The target is an HPF/RaiA family ribosome-associated protein from unclassified Betaproteobacteria.

Target sequence: MDRETLEGRIQLELAQLQARFPQVSACRSTLDEWQEDGNSRYALRLDIRWPQHQTLVSGDAKDNPLGALRAALEAAERQLQQEPGVKRGKP

Starting nanobody, numbered sequentially along the chain: QVQLVETGGGSVQAGDSLTLSCAASERIDSNYVVGWYRQVPGKEREPVAALLIGSGITNYADSVEGRFTISRDNAKNTMYLRMSSLKPEDTAVYYCAAIRLRGGEVGPLYWGQGTQVTVSS

All structures and binding effects here come from computation, not from measurement.

The first trial pairs I57L in CDR2 with V106L in CDR3, and predicted binding goes up. The binder's Leu57 lies against the target's Thr5, Gly8 and Arg9, just as isoleucine did. Leu106 keeps valine's contacts with target Leu14 and Ala15, gives up Gln18, and gains a backbone-to-backbone hydrogen bond with Cys27, on a target strand. That bond may outweigh the loss of framework contacts with target Arg88 and Pro91, though neither swap can be credited alone. This variant becomes the parent.

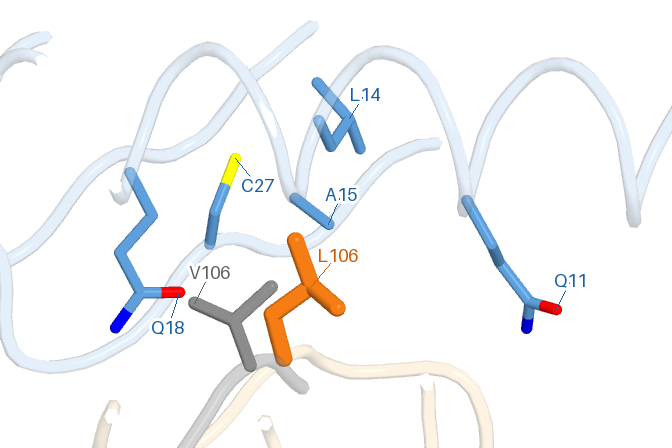
V106L beside target Leu14, Ala15 and Cys27, with the old side chain in gray, the new one in orange and target residues in blue. Each close-up shows one of several predicted models, with close polar atoms joined by dashes; the discussion ignores those that don't recur across predictions.

Next come A50Y in CDR2 and G107M in CDR3, and the computed verdict is severely detrimental. In the parent, Ala50 grazes the target's Leu12 and Gln16, while the backbone of Gly107 hydrogen-bonds to target Gln18. The variant cannot be placed reliably on the target. Crowding is plausible when such small residues grow so much, but either swap could be responsible, and both are dropped.

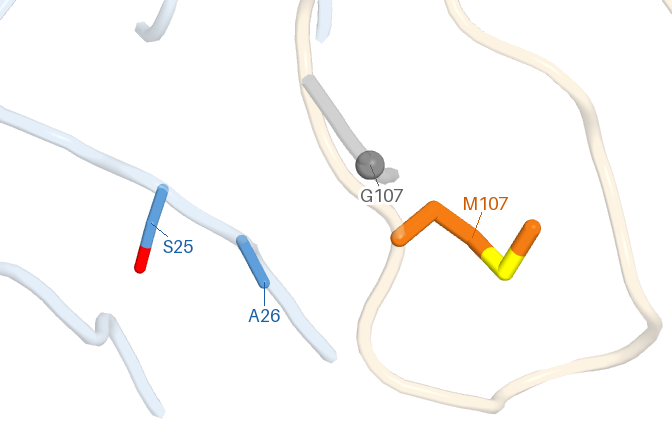
G107M with target Ser25 and Ala26.

Once L109R is in CDR3, affinity is expected to be lower. The binder's Leu109 only brushes target Gln18 and Ala19, whereas arginine rests against Gln18 and hydrogen-bonds to the backbone of target Pro22 and Val24. The framework also gains contacts with target Arg88 and Gly89. These additions do not explain the decline, although pulling a flexible, charged side chain out of water may cost more than its bonds repay. The parent stays.

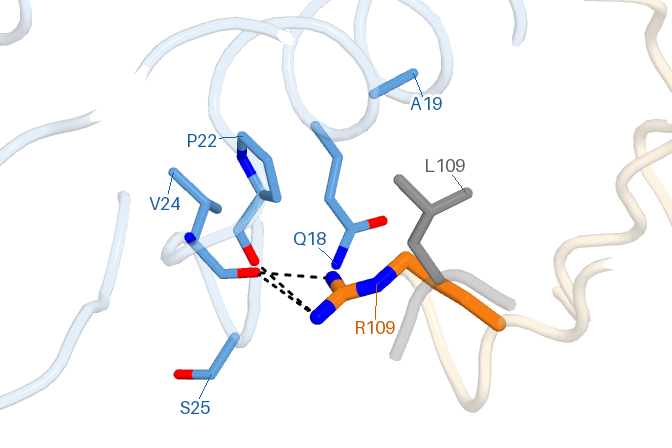
L109R with target Gln18, Ala19, Pro22 and Val24.

Variant V33M, in CDR1, is predicted to be sharply affinity-lowering. The parent's Val33 sits against Ala15 on a target helix, but with methionine no dependable complex emerges. Both side chains are hydrophobic, so shape is the likelier issue: a long, unbranched chain may not fit where compact valine does. Valine is retained.

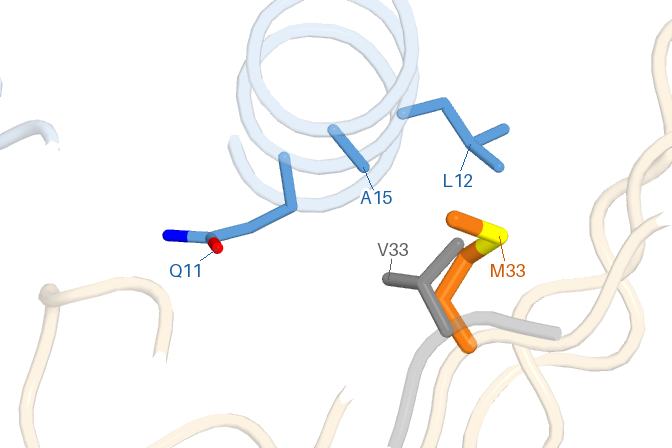
V33M with target Gln11, Leu12 and Ala15.

If E105D is built into CDR3, the target should find the modelled binder a tighter partner. The parent's Glu105 touches target Arg28 without a salt bridge, while Asp105 both touches it and forms one. The shorter side chain probably holds the negative charge in a better position, with less flexibility to lose on binding. The binder's Glu44 also recovers its salt bridge with target Arg88. This variant is the new parent.

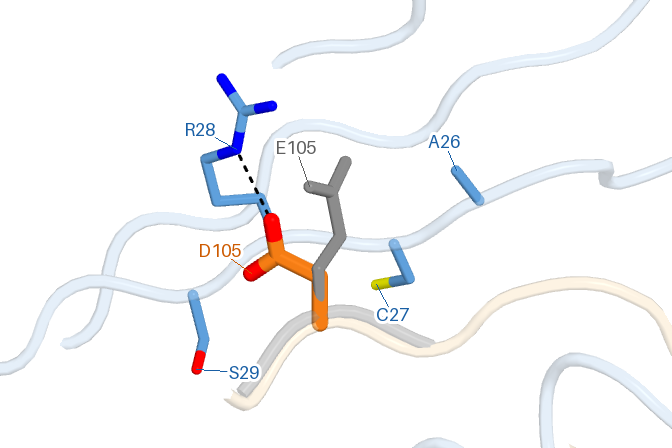
E105D with target Cys27, Arg28 and Ser29.

According to the prediction, L109A makes the binder no better or worse at holding the target. Leucine's faint contacts with target Gln18 and Ala19 shrink to a faint one with Gln18, and the binder's Leu101 picks up target Gln11. A side chain that only skims the surface apparently has little to lose by being trimmed. The swap is not carried forward.

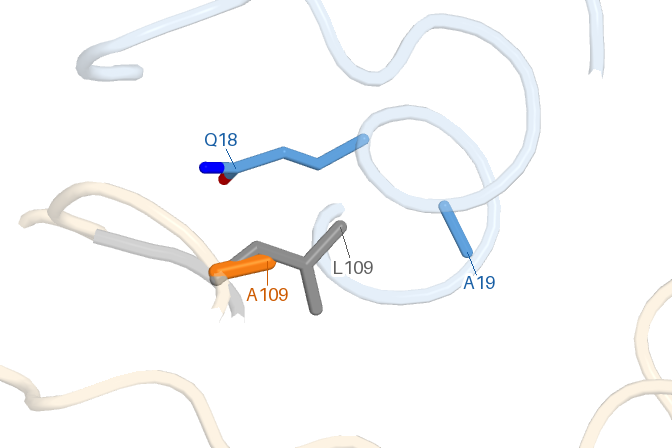
L109A with target Gln18 and Ala19.

With L52Q and N59T together in CDR2, predicted binding goes down. The binder's Leu52 covers target Gly8 and Leu12; glutamine keeps Leu12 but trades Gly8 for a hydrogen bond to Gln11. Binder residue 59 makes the opposite exchange, from a hydrogen bond with target Glu13 to contact with Leu12. A polar amide may be a poor cover for this nonpolar patch, or the Glu13 bond may be missed. The trial cannot separate the two, and the parent stands.

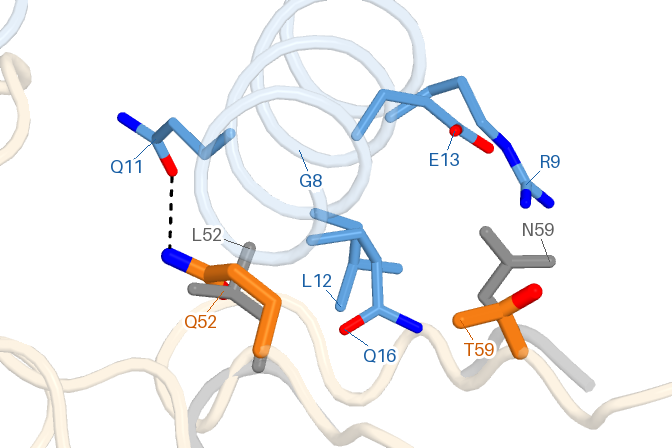
L52Q and N59T with target Gly8, Gln11, Leu12 and Glu13.

The next variant combines I99V with L109A, both in CDR3, and the computed verdict is inconsequential. The binder's Ile99 rests on target Ala15 and Gln18, which the shorter valine only just reaches, and Ala109 again skims Gln18. Meanwhile, the binder's Tyr37 and Ala50 gain contact with target Gln16, perhaps making up the difference. Since L109A was neutral alone, position 99 seems to tolerate the trim. Neither swap is kept.

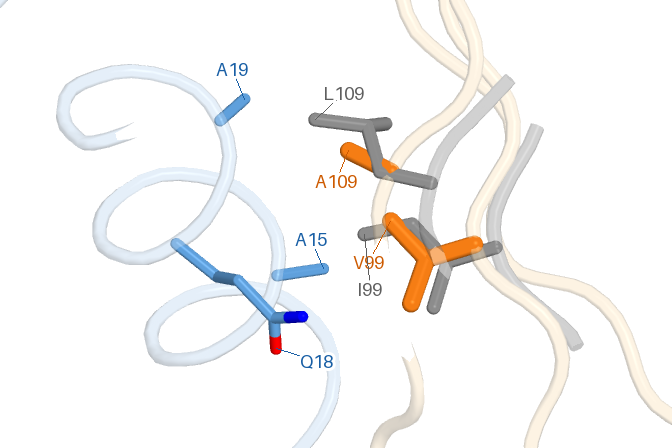
I99V and L109A with target Ala15, Gln18 and Ala19.

Once D105S is in the sequence, predicted affinity is lower. Aspartate's salt bridge with target Arg28 disappears, and the neutral serine makes only glancing contact with target Cys27 and Arg28. Next door, the binder's Gly104 loses its backbone hydrogen bond to target Gln11. This suggests that the advantage of Asp105 depends on its charge, since shortness alone does not suffice. Aspartate stays.

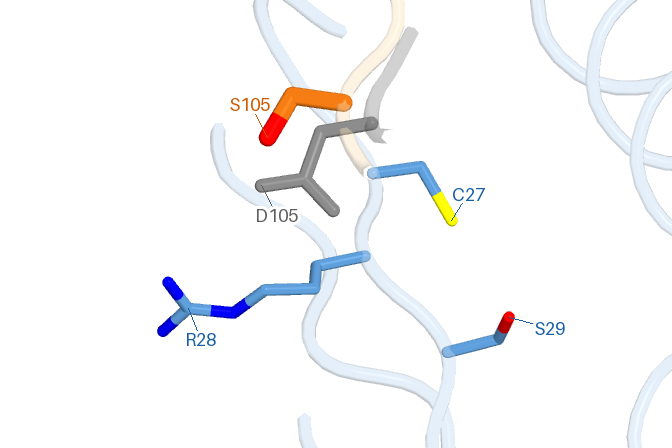
D105S with target Cys27, Arg28 and Ser29.

The variant carrying L106I and G107Y is classed by the prediction as affinity-lowering. The parent's Leu106 contacts target Leu14 and Ala15 and bonds to the Cys27 backbone, but isoleucine does no more than brush target Ser25. Tyr107 loses glycine's backbone bond to target Gln18, and the bond from binder Gly104 to target Gln11 goes too. This stretch of CDR3 appears to have lifted away, through either swap or both, and the pair is discarded.

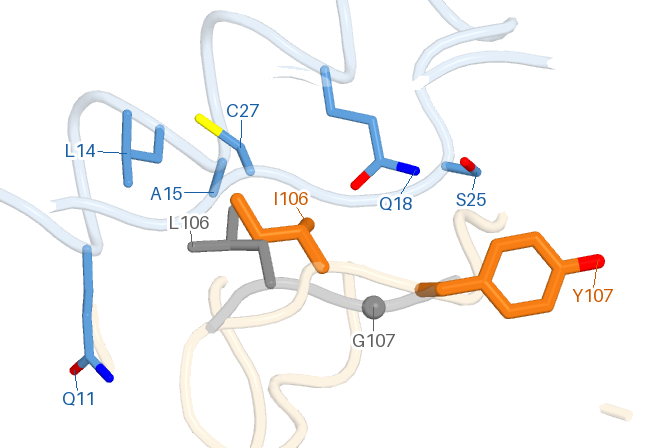
L106I and G107Y with target Leu14, Ala15, Gln18, Ser25 and Cys27.

If G107S alone is introduced, the target is predicted to find the binder a looser partner. Even this small side chain forfeits the backbone bond to target Gln18, leaving light contact with Gln18 and Ser25. The binder's Gly104, Asp105 and Leu106 also lose contacts, with target Gln11, Arg28 and Leu14 respectively. Glycine may allow a backbone shape or a close approach that other residues cannot, which would also fit the methionine and tyrosine variants. Gly107 remains.

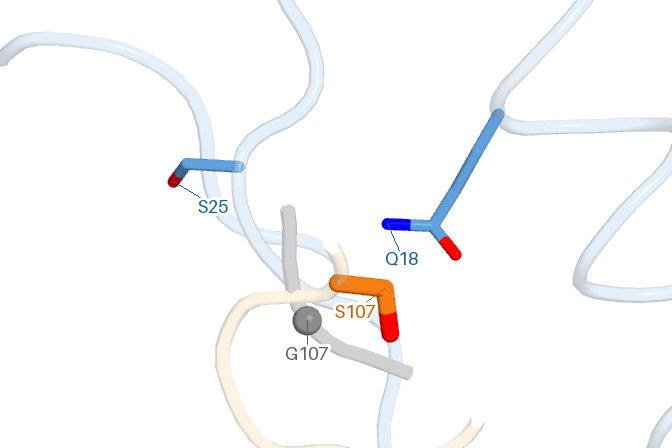
G107S with target Gln18 and Ser25.

By the prediction, L52I leaves the binder about as good at holding the target as before. Isoleucine covers target Gly8 and Leu12 as leucine does, so either branched hydrophobic residue seems to suit this patch. Among other small shifts, the binder's Asn59 loses its bond to target Glu13 at no evident net cost. That hints, without proving it, that glutamine was the problem in the L52Q and N59T pair. The parent is unchanged.

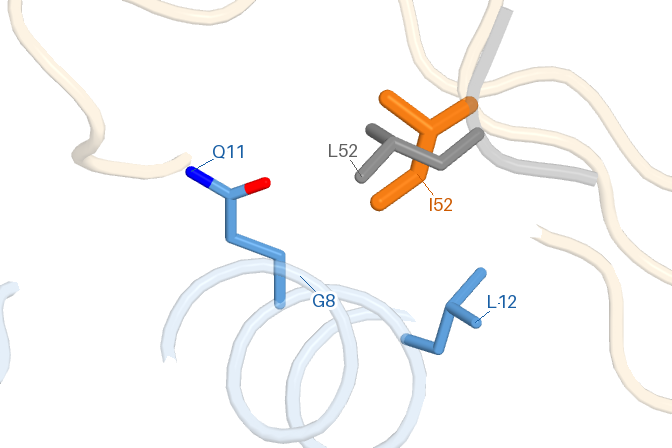
L52I with target Gly8, Gln11 and Leu12.

With A50S and L52T in CDR2, predicted binding drops steeply. In the parent, both Ala50 and Leu52 face target Leu12, the alanine only lightly, and Leu52 also meets target Gly8. The variant yields no trustworthy binding position. Placing hydroxyl groups by this nonpolar surface while shortening residue 52 could undermine the fit, but the blame cannot be divided. Both swaps are set aside.

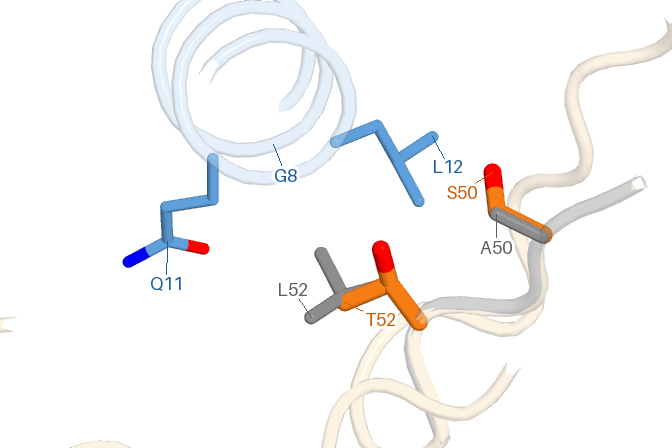
L52T and A50S near target Gly8, Gln11 and Leu12, with the variant laid onto the parent's pose.

For L106G, the computed verdict is inconsequential. Removing the side chain ends its contacts with target Leu14 and Ala15, yet the backbone bond to target Cys27 survives. The binder's Ala50 and Asn59 gain contacts with target Gln16, which may compensate. The inference is that backbone placement matters more here than leucine's bulk. With nothing gained, the parent keeps Leu106.

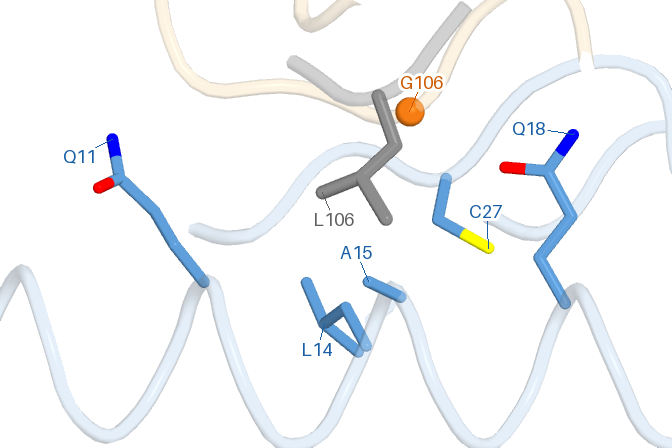
L106G with target Leu14, Ala15 and Cys27.

Once V33I is in CDR1, affinity is expected to be higher. Isoleucine preserves valine's contact with target Ala15 and extends to Gln11, although the binder's Ile99 lets go of target Gln18. Unlike methionine, isoleucine keeps valine's branch next to the backbone, so its extra carbon probably fills space along the helix without upsetting the fit. This variant becomes the parent.

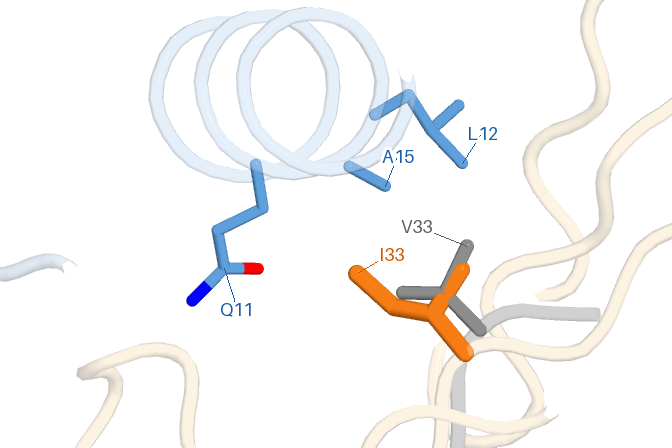
V33I with target Gln11, Leu12 and Ala15.

Variant L106F is predicted to be strongly affinity-lowering. Phenylalanine keeps leucine's contacts with target Leu14 and Ala15, loses Gln11, and spreads onto Gln18, Val24 and Cys27. However, its backbone bond moves from target Cys27 to Ser25, and the binder's Gly104 loses its bond to target Gln11. The ring seems to push the loop out of register with the target strand, at a cost that broader contact cannot cover. Leucine is kept.

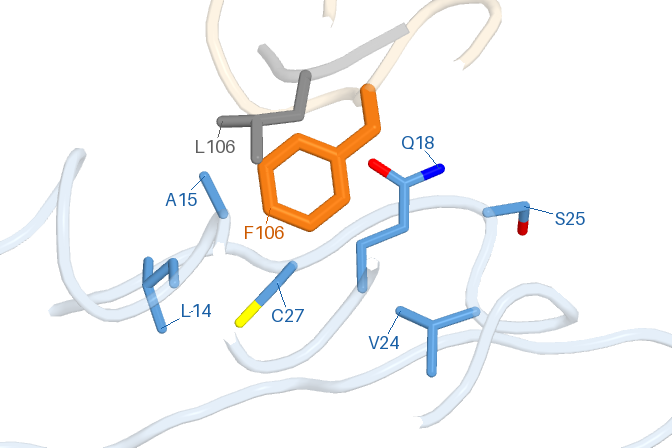
L106F with target Leu14, Gln18, Val24, Ser25 and Cys27, with the parent laid onto the new pose.

The best design overall carries V33I, I57L, E105D and V106L. It is predicted to bind far better than the starting nanobody, with moderate confidence in the modelled interface.

Final sequence: QVQLVETGGGSVQAGDSLTLSCAASERIDSNYIVGWYRQVPGKEREPVAALLIGSGLTNYADSVEGRFTISRDNAKNTMYLRMSSLKPEDTAVYYCAAIRLRGGDLGPLYWGQGTQVTVSS

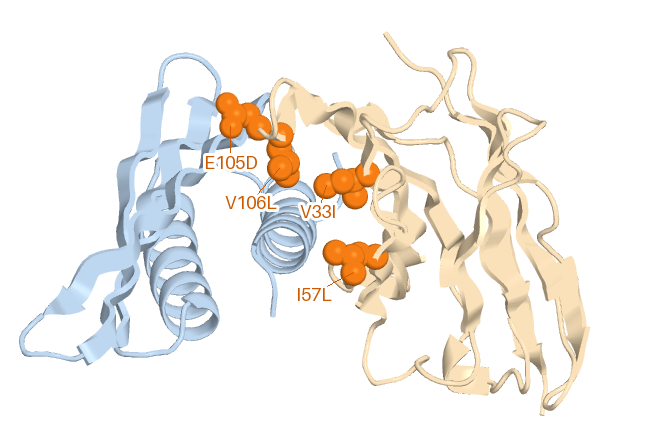
The final complex, with the target in pale blue, the binder in pale orange and side chains that differ from the start as orange spheres.

For this target, the predictions favor a binder that covers the helix with branched hydrophobic side chains. Binder position 33 does best with isoleucine, against target Gln11 and Ala15. Position 52 accepts leucine or isoleucine over target Gly8 and Leu12, with Leu57 alongside at target Thr5 and Gly8. Binder positions 99 and 109 are more forgiving and can be trimmed.

The predictions also favor a precisely seated CDR3. Binder Asp105 supplies a short acidic partner for target Arg28, while the backbones of binder residues 104, 106 and 107 hydrogen-bond to target Gln11, Cys27 and Gln18. Position 107 prefers glycine, and 106 works with leucine or glycine.

They disfavor methionine at binder position 33, an uncharged serine at 105, phenylalanine at 106, added side chains at 107 and arginine at 109. Polar residues at 52 and replacements for Ala50 also look risky, though these were tried only in pairs. Keeping the CDR3 backbone in register appears to matter more than adding contacts.